Researcher: The target is a hydrogenase maturation protease from Eubacteriales: MIKIFAIGNIILGDDGIGVKVMEFIGAQLESYSEEVKVLIVGIDYIYCLNEINKEDTVILVDSTYFGIEPGRVSVLNLKECDKFISPCRDMHSENLLRVLREEYREIPGYLVGIEVEKVNYSLELSKTLKDNFSEITKKVFREIKRIIGDINA

The starting design is a 69-residue minibinder: DEIRRRALLREFDETIRIARGYSDRMNDEDRKVVDFIEDFVKENPDDPSLIMDALSALQDLAIIIMSKQ

Folding the sequences together gives this model.
Amino acid sequence: MIKIFAIGNIILGDDGIGVKVMEFIGAQLESYSEEVKVLIVGIDYIYCLNEINKEDTVILVDSTYFGIEPGRVSVLNLKECDKFISPCRDMHSENLLRVLREEYREIPGYLVGIEVEKVNYSLELSKTLKDNFSEITKKVFREIKRIIGDINA
Amino acid sequence: DEIRRRALLREFDETIRIARGYSDRMNDEDRKVVDFIEDFVKENPDDPSLIMDALSALQDLAIIIMSKQ
Repeated sequence: MIKIFAIGNIILGDDGIGVKVMEFIGAQLESYSEEVKVLIVGIDYIYCLNEINKEDTVILVDSTYFGIEPGRVSVLNLKECDKFISPCRDMHSENLLRVLREEYREIPGYLVGIEVEKVNYSLELSKTLKDNFSEITKKVFREIKRIIGDINA
Repeated sequence: DEIRRRALLREFDETIRIARGYSDRMNDEDRKVVDFIEDFVKENPDDPSLIMDALSALQDLAIIIMSKQ
């Protein structure tokens, strides 16, 4: 199966962008392909790991801190990008990436990252991410469809 | 699942107690943030994922408060 995990803490502003995006488009992605399952895991990386089977392809949808334009969507292959993933403020996201690299090395993995503007104690996204939310969701949807197309090719 | 939810709530309540035990190191913004996180859990008591989000944020804040001189 293609397992898409939405990662982030929704009470920390833009840190929750991956969760917010996947809450919005997750059903459409599952309707797009029967091999797709979307799981909103938040910061529960143990739950995430328990849902991964050796036959799966893993797509992580998470926030990034690359210092690029806020709201920019990046796609990285986890096999080639073990040092490109910006430190999350959340220890669980760092542990998840490390475990995937070390113990699930043969499983295909991708990060679809969404650049933050602001992380604070808030249920609200930053103004930039809020204003561009529709465009961000469209970009994420297109990139995930591209990944699915590449897997099936 | 109910067992995990109860364990998370117990840990959350203990973390609140610890943080508020350092009230003399908290400024007004710290107090507002602790209240915000506690209210979030009170509004979402049945969702372990949301309780976990709140607990993680509270633990980070508590560490910051405890490190203030």

Where do they meet?

Modeller: On the target's loops, at residues 8–12, 41–44 and 121–123. From the binder's helix 1, R4 forms a salt bridge with the target's D44. On helix 2, V33 and I37 touch the target's Y121, F36 covers Y121, S122 and L123, and F40 rests on I11 and L123. On helix 3, L50 meets the target's I10, M52 meets I43 and D44, and A57 meets I11, while D53 lies against N9 and makes a backbone hydrogen bond to it. All these structures, and all effects on binding, are computed rather than measured.

Researcher: What's the likely effect of R4K+K32E+F36M?

Modeller: Likely a large loss in binding. The model cannot place this variant reliably. The changes alter both the salt bridge to the target's D44 and the aromatic contact with Y121, S122 and L123, while the binder's K32 has no regular partner. Their effects can't be separated, and the starting design remains the current lead.

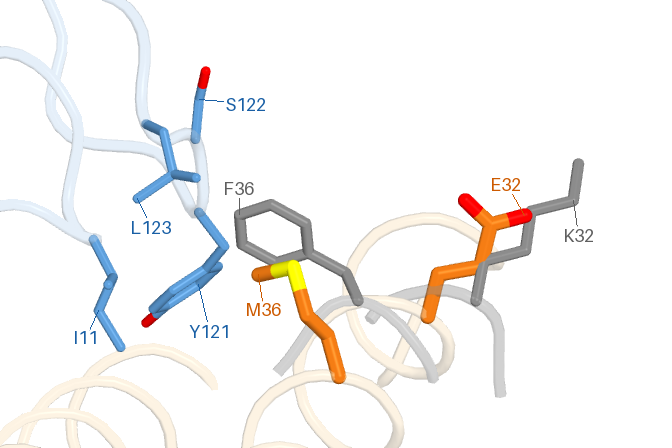
F36M and K32E near the target's I11, Y121, S122 and L123, with old side chains gray, new ones orange and target residues blue. Here and below, any dashes link polar atoms that lie close in one sampled model; a bond that most other predictions lack is treated as absent in the text.

Researcher: Would M52L hurt the binder's grip on the target?

Modeller: No, predicted binding holds steady. Leucine lies against the target's I43 and D44 just as methionine does, so either nonpolar side chain seems to serve. The current lead keeps M52.

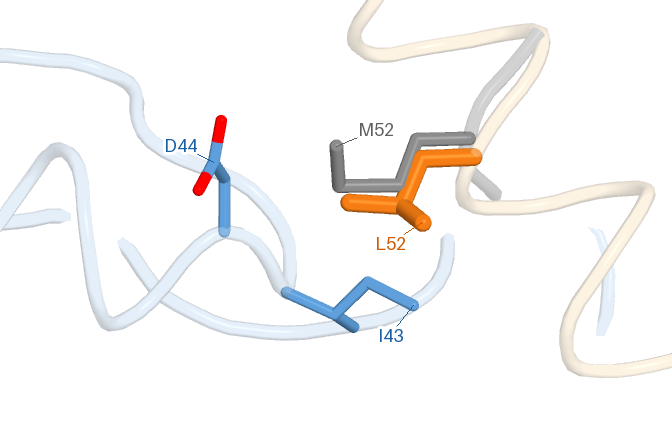
M52L beside the target's I43 and D44.

Researcher: Does F36L+I37T+A57G hurt binding?

Modeller: Yes, it is predicted to hurt. The binder shifts to a different pose, and all three positions lose their hold, 36 and 37 around the target's Y121 and 57 on I11. Each change removes nonpolar surface, and glycine also tends to loosen a helix, but any of them could be responsible.

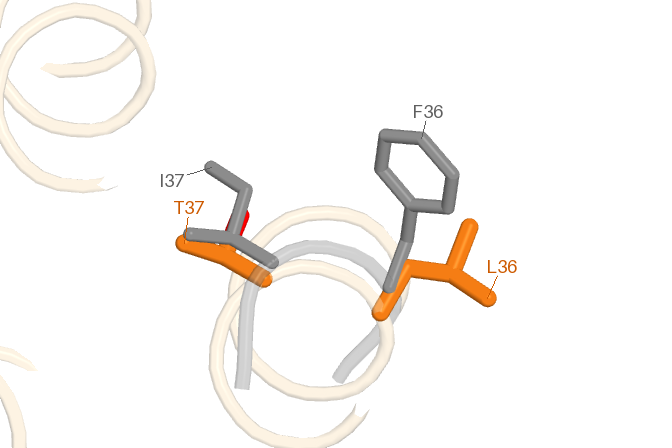
F36L and I37T, with the earlier binder overlaid on the variant's pose and no target residue near enough to draw.

Researcher: What should we expect from F36M alone?

Modeller: Likely a loss in binding. Phenylalanine spans the target's Y121, S122 and L123, whereas methionine reaches I11 and L123. The binder's I37 also leaves Y121. Its A57 and L61 pick up that tyrosine and F40 gains the target's I10, but in this design that apparently doesn't make up for the ring.

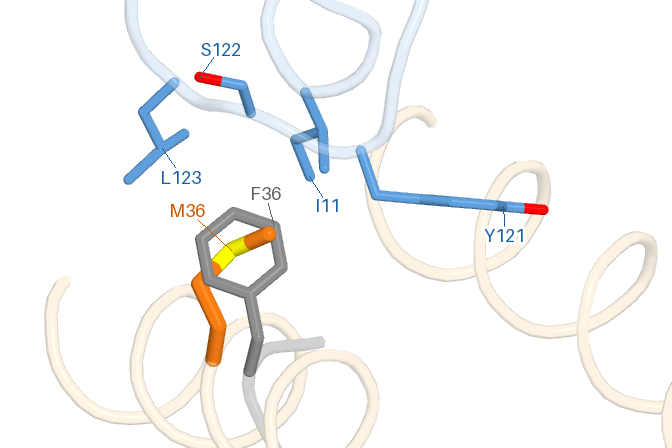
F36M with the target's I11, Y121, S122 and L123.

Researcher: Would S56H weaken the grip?

Modeller: Yes, predicted binding falls sharply, and no dependable pose emerges. The binder's serine only grazes the target's N9 and I43. I infer that there is too little room there for a histidine ring.

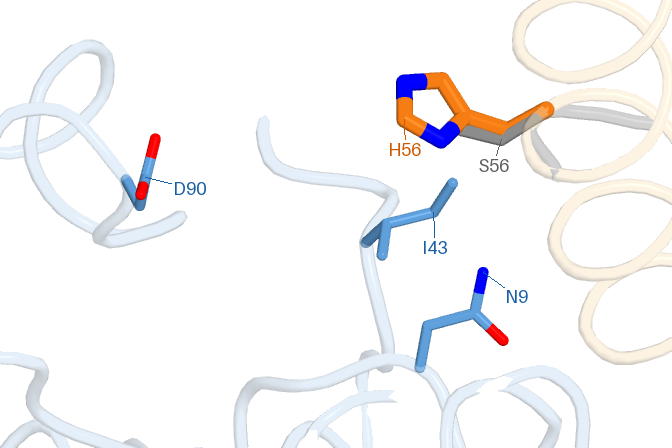
S56H near the target's N9, I43 and D90.

Researcher: Does L50I+D53E+A54P hurt binding?

Modeller: Yes, badly, according to the prediction. The model finds no convincing placement. In the current lead, L50 touches the target's I10, D53 bonds to N9 and A54 brushes I11. Proline lacks the backbone NH that a helix needs, which makes it a suspect, though it isn't isolated here.

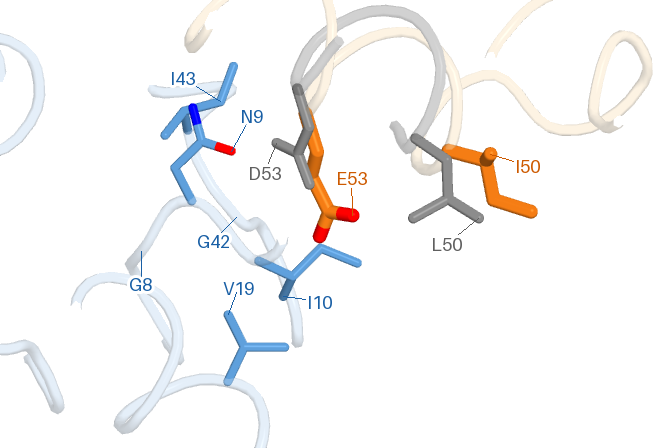
D53E and L50I among the target's G8, N9, I10, V19, G42 and I43.

Researcher: What's the likely effect of A54I?

Modeller: Likely a large loss, again without a trustworthy pose. Alanine's faint contact with the target's I11 might look like a gap to fill, but a branched side chain may crowd the interface or the binder's own helices. Both replacements at 54 fit a need for a small, helix-friendly residue.

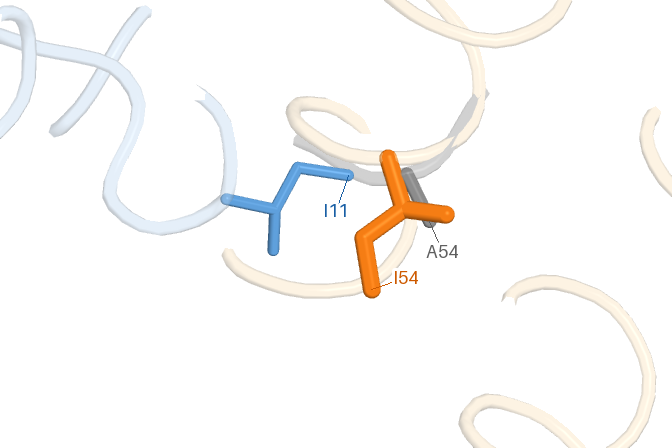
A54I by the target's I11, with the variant overlaid on the earlier design's pose.

Researcher: Would D53Q hurt the grip?

Modeller: No, it should improve it greatly. Glutamine keeps aspartate's packing and backbone hydrogen bond with the target's N9, adds a hydrogen bond to the backbone of I10, and reaches I43. Elsewhere, the binder's F40 gains I10 and A57 gains L12. Glutamine is longer and uncharged, and its amide can donate hydrogen bonds as well as accept them, which plausibly suits an exposed loop backbone. This variant becomes the current lead.

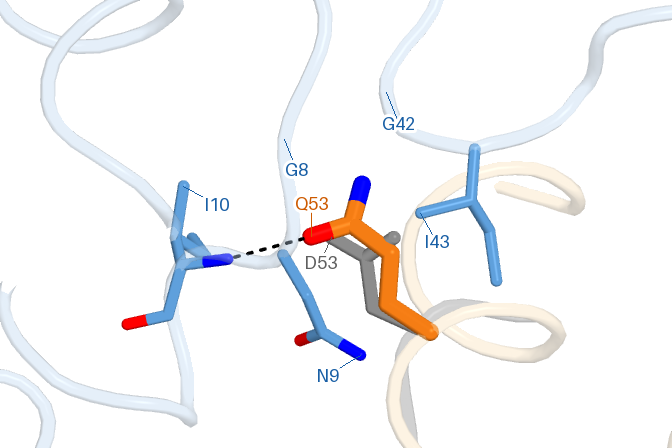
D53Q with the target's G8, N9, I10, G42 and I43.

Researcher: Does D60S hurt binding?

Modeller: Yes, the prediction is weaker binding. Aspartate only skims the target's Y121, and serine makes no lasting contact. So small a difference doesn't really explain the loss. The current lead keeps D60.

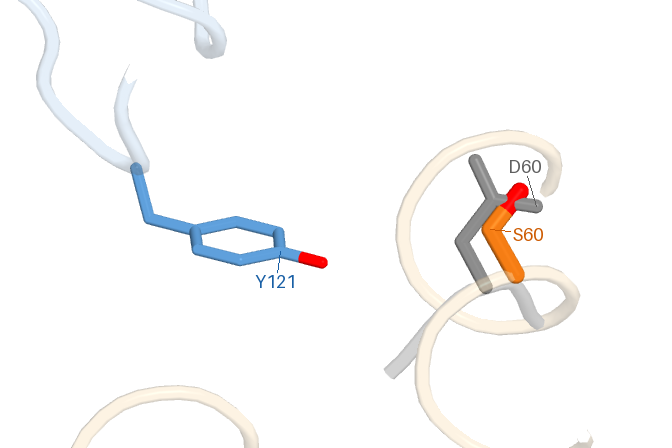
D60S and the target's Y121.

Researcher: What is F40W+A57M+L61M likely to do?

Modeller: Likely cause a large loss in binding, with no reliable pose. In the current lead, F40 sits on the target's I10, I11 and L123, A57 sits on I11 and L12, and L61 grazes Y121. Enlarging both 40 and 57 may overfill the space around I11, though no single change can be blamed.

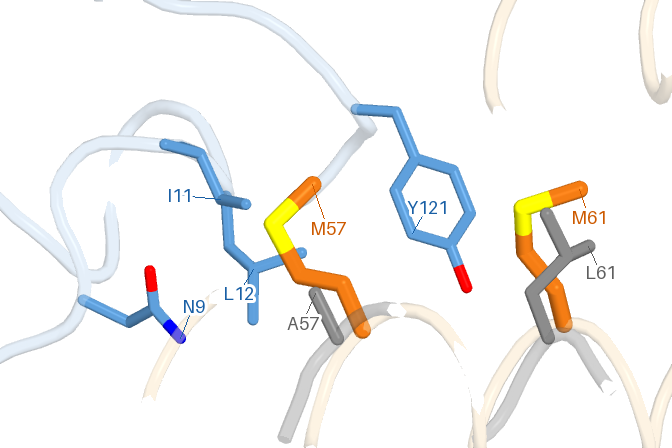
A57M and L61M near the target's N9, I11, L12 and Y121, with the variant overlaid on the earlier design's pose.

Researcher: Would V33I loosen the binder's hold?

Modeller: No, binding should hold steady. Isoleucine meets the target's Y121 as valine does, while the binder's A57 loses L12. The extra carbon seems tolerated without adding much, so it isn't adopted here.

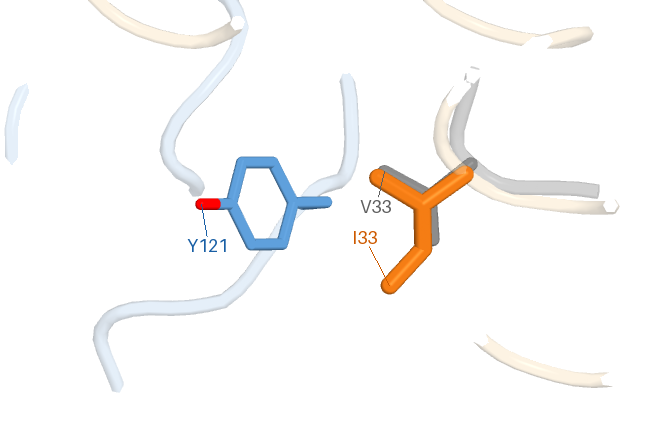
V33I beside the target's Y121.

Researcher: Does V33I+S49N+L61H hurt binding?

Modeller: No, predicted binding is essentially unchanged. I33 stays on the target's Y121, and H61 packs and hydrogen-bonds there, where leucine hardly touches. The binder's N49 bonds to the backbone of V41, which serine only brushes, and A57 again loses L12. New hydrogen bonds may merely repay the cost of shedding water. The current lead stands.

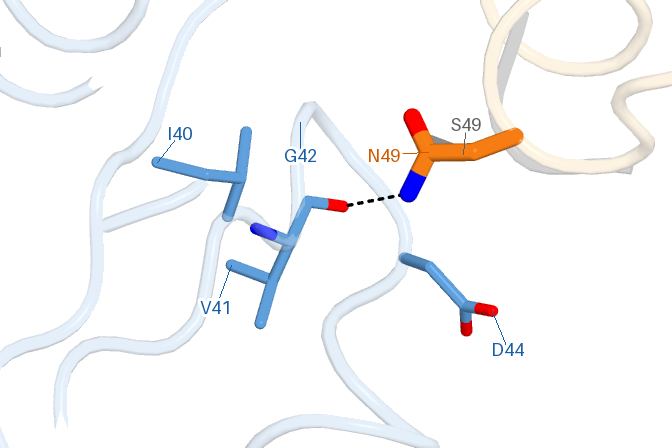
S49N with the target's I40, V41, G42 and D44.

Researcher: What's the likely effect of S49N by itself?

Modeller: Likely no real change. Asparagine again turns serine's glancing contact with the target's V41 and G42 into a hydrogen bond to the V41 backbone. That bond alone doesn't appear to buy anything.

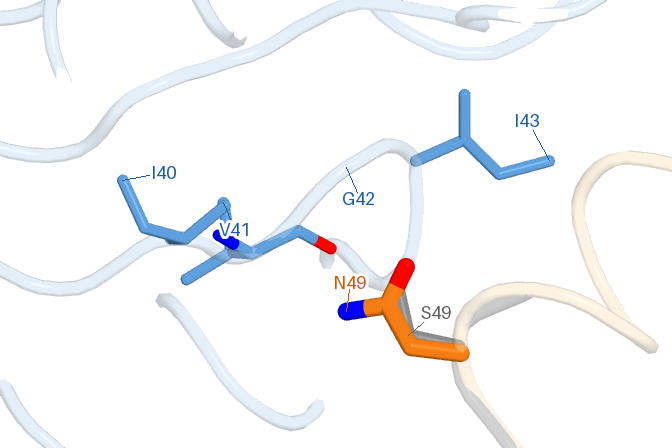
S49N near the target's I40, V41, G42 and I43.

Researcher: Would R4L+Q53N+A57W hurt the grip?

Modeller: Yes, it is expected to weaken it severely. The binder adopts another pose, with L4 on the target's L49 and V99 and the D44 salt bridge gone. N53 has none of glutamine's contacts with N9, I10 and I43, and W57 is off I11 and L12. Lost charge, shorter reach and added bulk could each contribute.

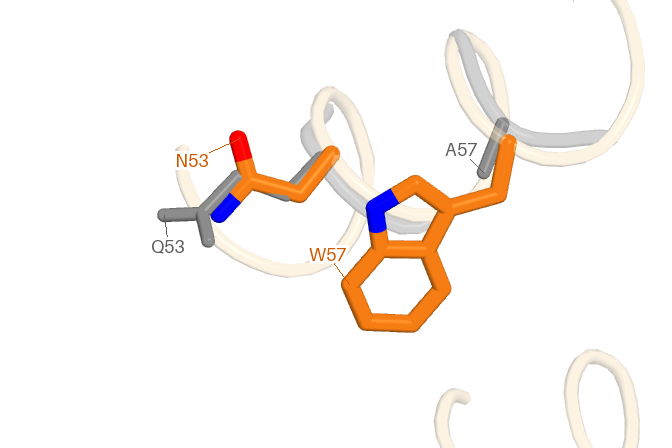
Q53N and A57W, with the earlier binder overlaid on the variant's pose and no target residue near enough to draw.

Researcher: Does V33I+F36M+I64E hurt binding?

Modeller: No, it is predicted to help, and this variant becomes the current lead. Where I64 has no regular contact, E64 packs against the target's Y121 and hydrogen-bonds to it. The binder's L61 gains a backbone hydrogen bond to that tyrosine, and I33 stays on it. M36 keeps I11 and L123 but gives up Y121 and S122, while I37 leaves Y121 and L50 leaves I10.

Alone, V33I is neutral in the predictions and F36M weakens the starting design, so I64E is a tempting explanation. Helix 3 may take over the tyrosine as helix 2 partly releases it. But no variant isolates I64E, so the gain belongs to the combination.

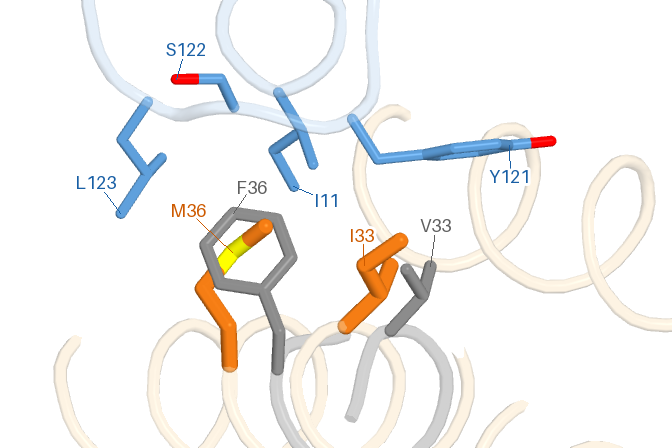
F36M and V33I with the target's I11, Y121, S122 and L123.

Researcher: What should we expect from R17K+S49N+D60S?

Modeller: Likely no real change. Position 17 stays off the target, and S60 skims Y121 as aspartate does. In the current lead, S49 already bonds to the backbone of the target's V41, and asparagine bonds to that of I40 instead. The earlier cost of D60S doesn't show here, so it may depend on context. None of these changes is kept.

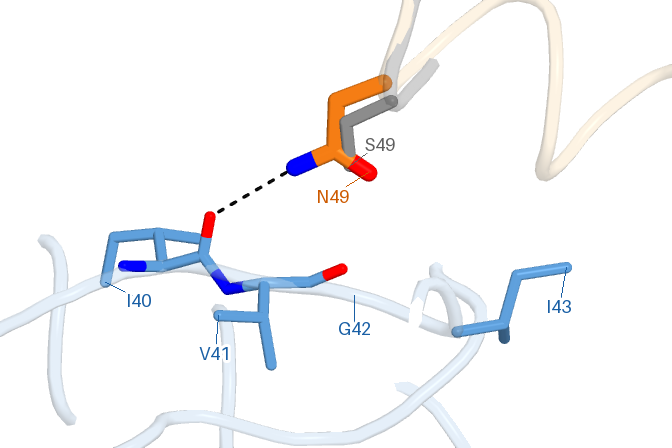
S49N beside the target's I40, V41, G42 and I43.

Researcher: Would M52L hurt the grip of the current lead?

Modeller: No, modelled binding stays level. Leucine once more matches methionine's contacts with the target's I43 and D44, so the two look interchangeable in both settings. M52 stays.

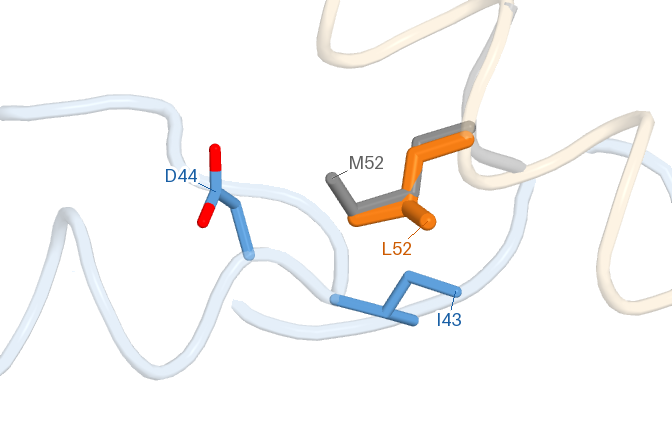
M52L with the target's I43 and D44.

Researcher: Does R25K+S49N+K68A hurt binding?

Modeller: Yes, it is predicted to hurt. N49 bonds to the backbones of both I40 and V41 on the target, yet the binder's I37 loses the contact with I11 that it has in the current lead. Positions 25 and 68 make no sustained target contact before or after, so the contacts leave the cause unclear.

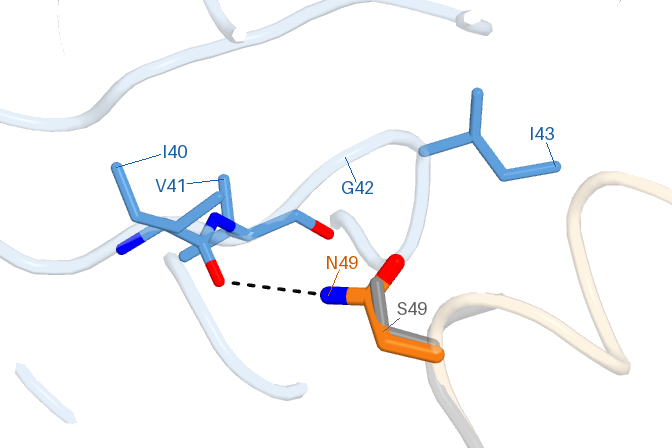
S49N and the target's I40, V41, G42 and I43.

Researcher: What's the likely effect of S49N alone on the current lead?

Modeller: Likely no real change. Asparagine bonds to the backbones of the target's I40 and V41, against V41 only for serine, with no evident benefit. This suggests that the previous variant's loss involves R25K, K68A or both. The current lead keeps S49.

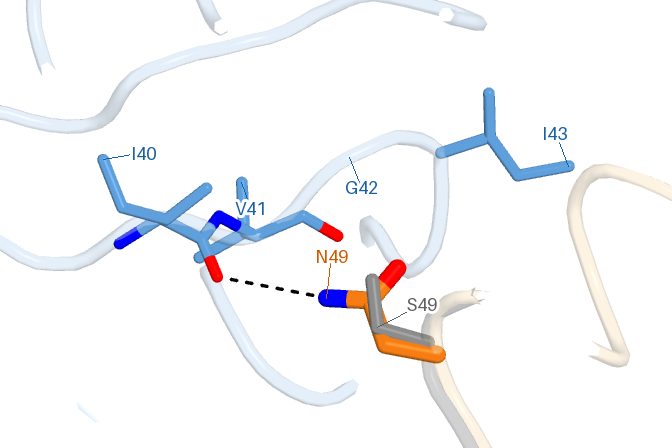
S49N among the target's I40, V41, G42 and I43.

Researcher: Which design comes out best overall?

Modeller: The one carrying V33I+F36M+D53Q+I64E. Its predicted binding is far better than the starting design's, and its interface is modelled with confidence. Its sequence is: DEIRRRALLREFDETIRIARGYSDRMNDEDRKIVDMIEDFVKENPDDPSLIMQALSALQDLAIEIMSKQ

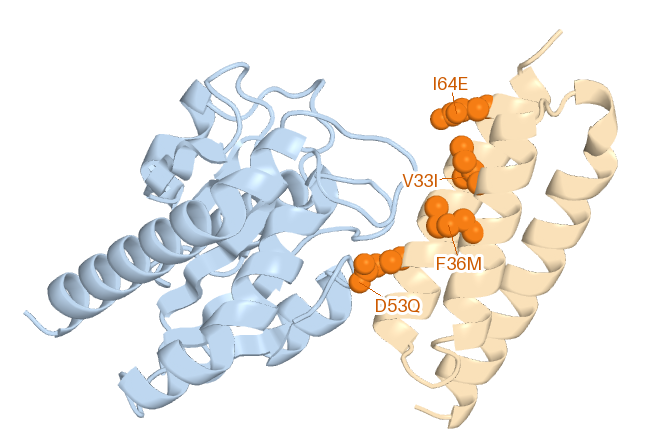
The whole final complex, with the target pale blue, the binder pale orange and side chains that differ from the start as orange spheres.

Researcher: What does this target want from a binder?

Modeller: The predictions favor glutamine at binder position 53, where a long, neutral amide can reach the backbone of the target's I10 while lying against N9 and I43. That is the clearest gain from a single change. They also favor nonpolar cover for the target's I10, I11, L12 and L123, supplied together by the binder's M36, I37, F40 and A57. The target's Y121 is held by packing from I33 and A57, and by both packing and hydrogen bonds from L61 and E64. Methionine at 36 is supported only in that company, since alone it does worse than phenylalanine in the starting design.

On the other side of the site, the best design keeps R4 paired with the target's D44, although no variant tests that position alone. Methionine or leucine serves at binder position 52, and serine or asparagine at 49, where extra hydrogen bonds bring no predicted gain.

The predictions argue against bulk at binder positions 54 and 56. Less firmly, because the changes come in groups, they also argue against replacing A57, enlarging F40, shrinking 36 and 37 together, or putting proline in helix 3. Where helix 3 runs close to the target's loops, they favor keeping its small side chains small.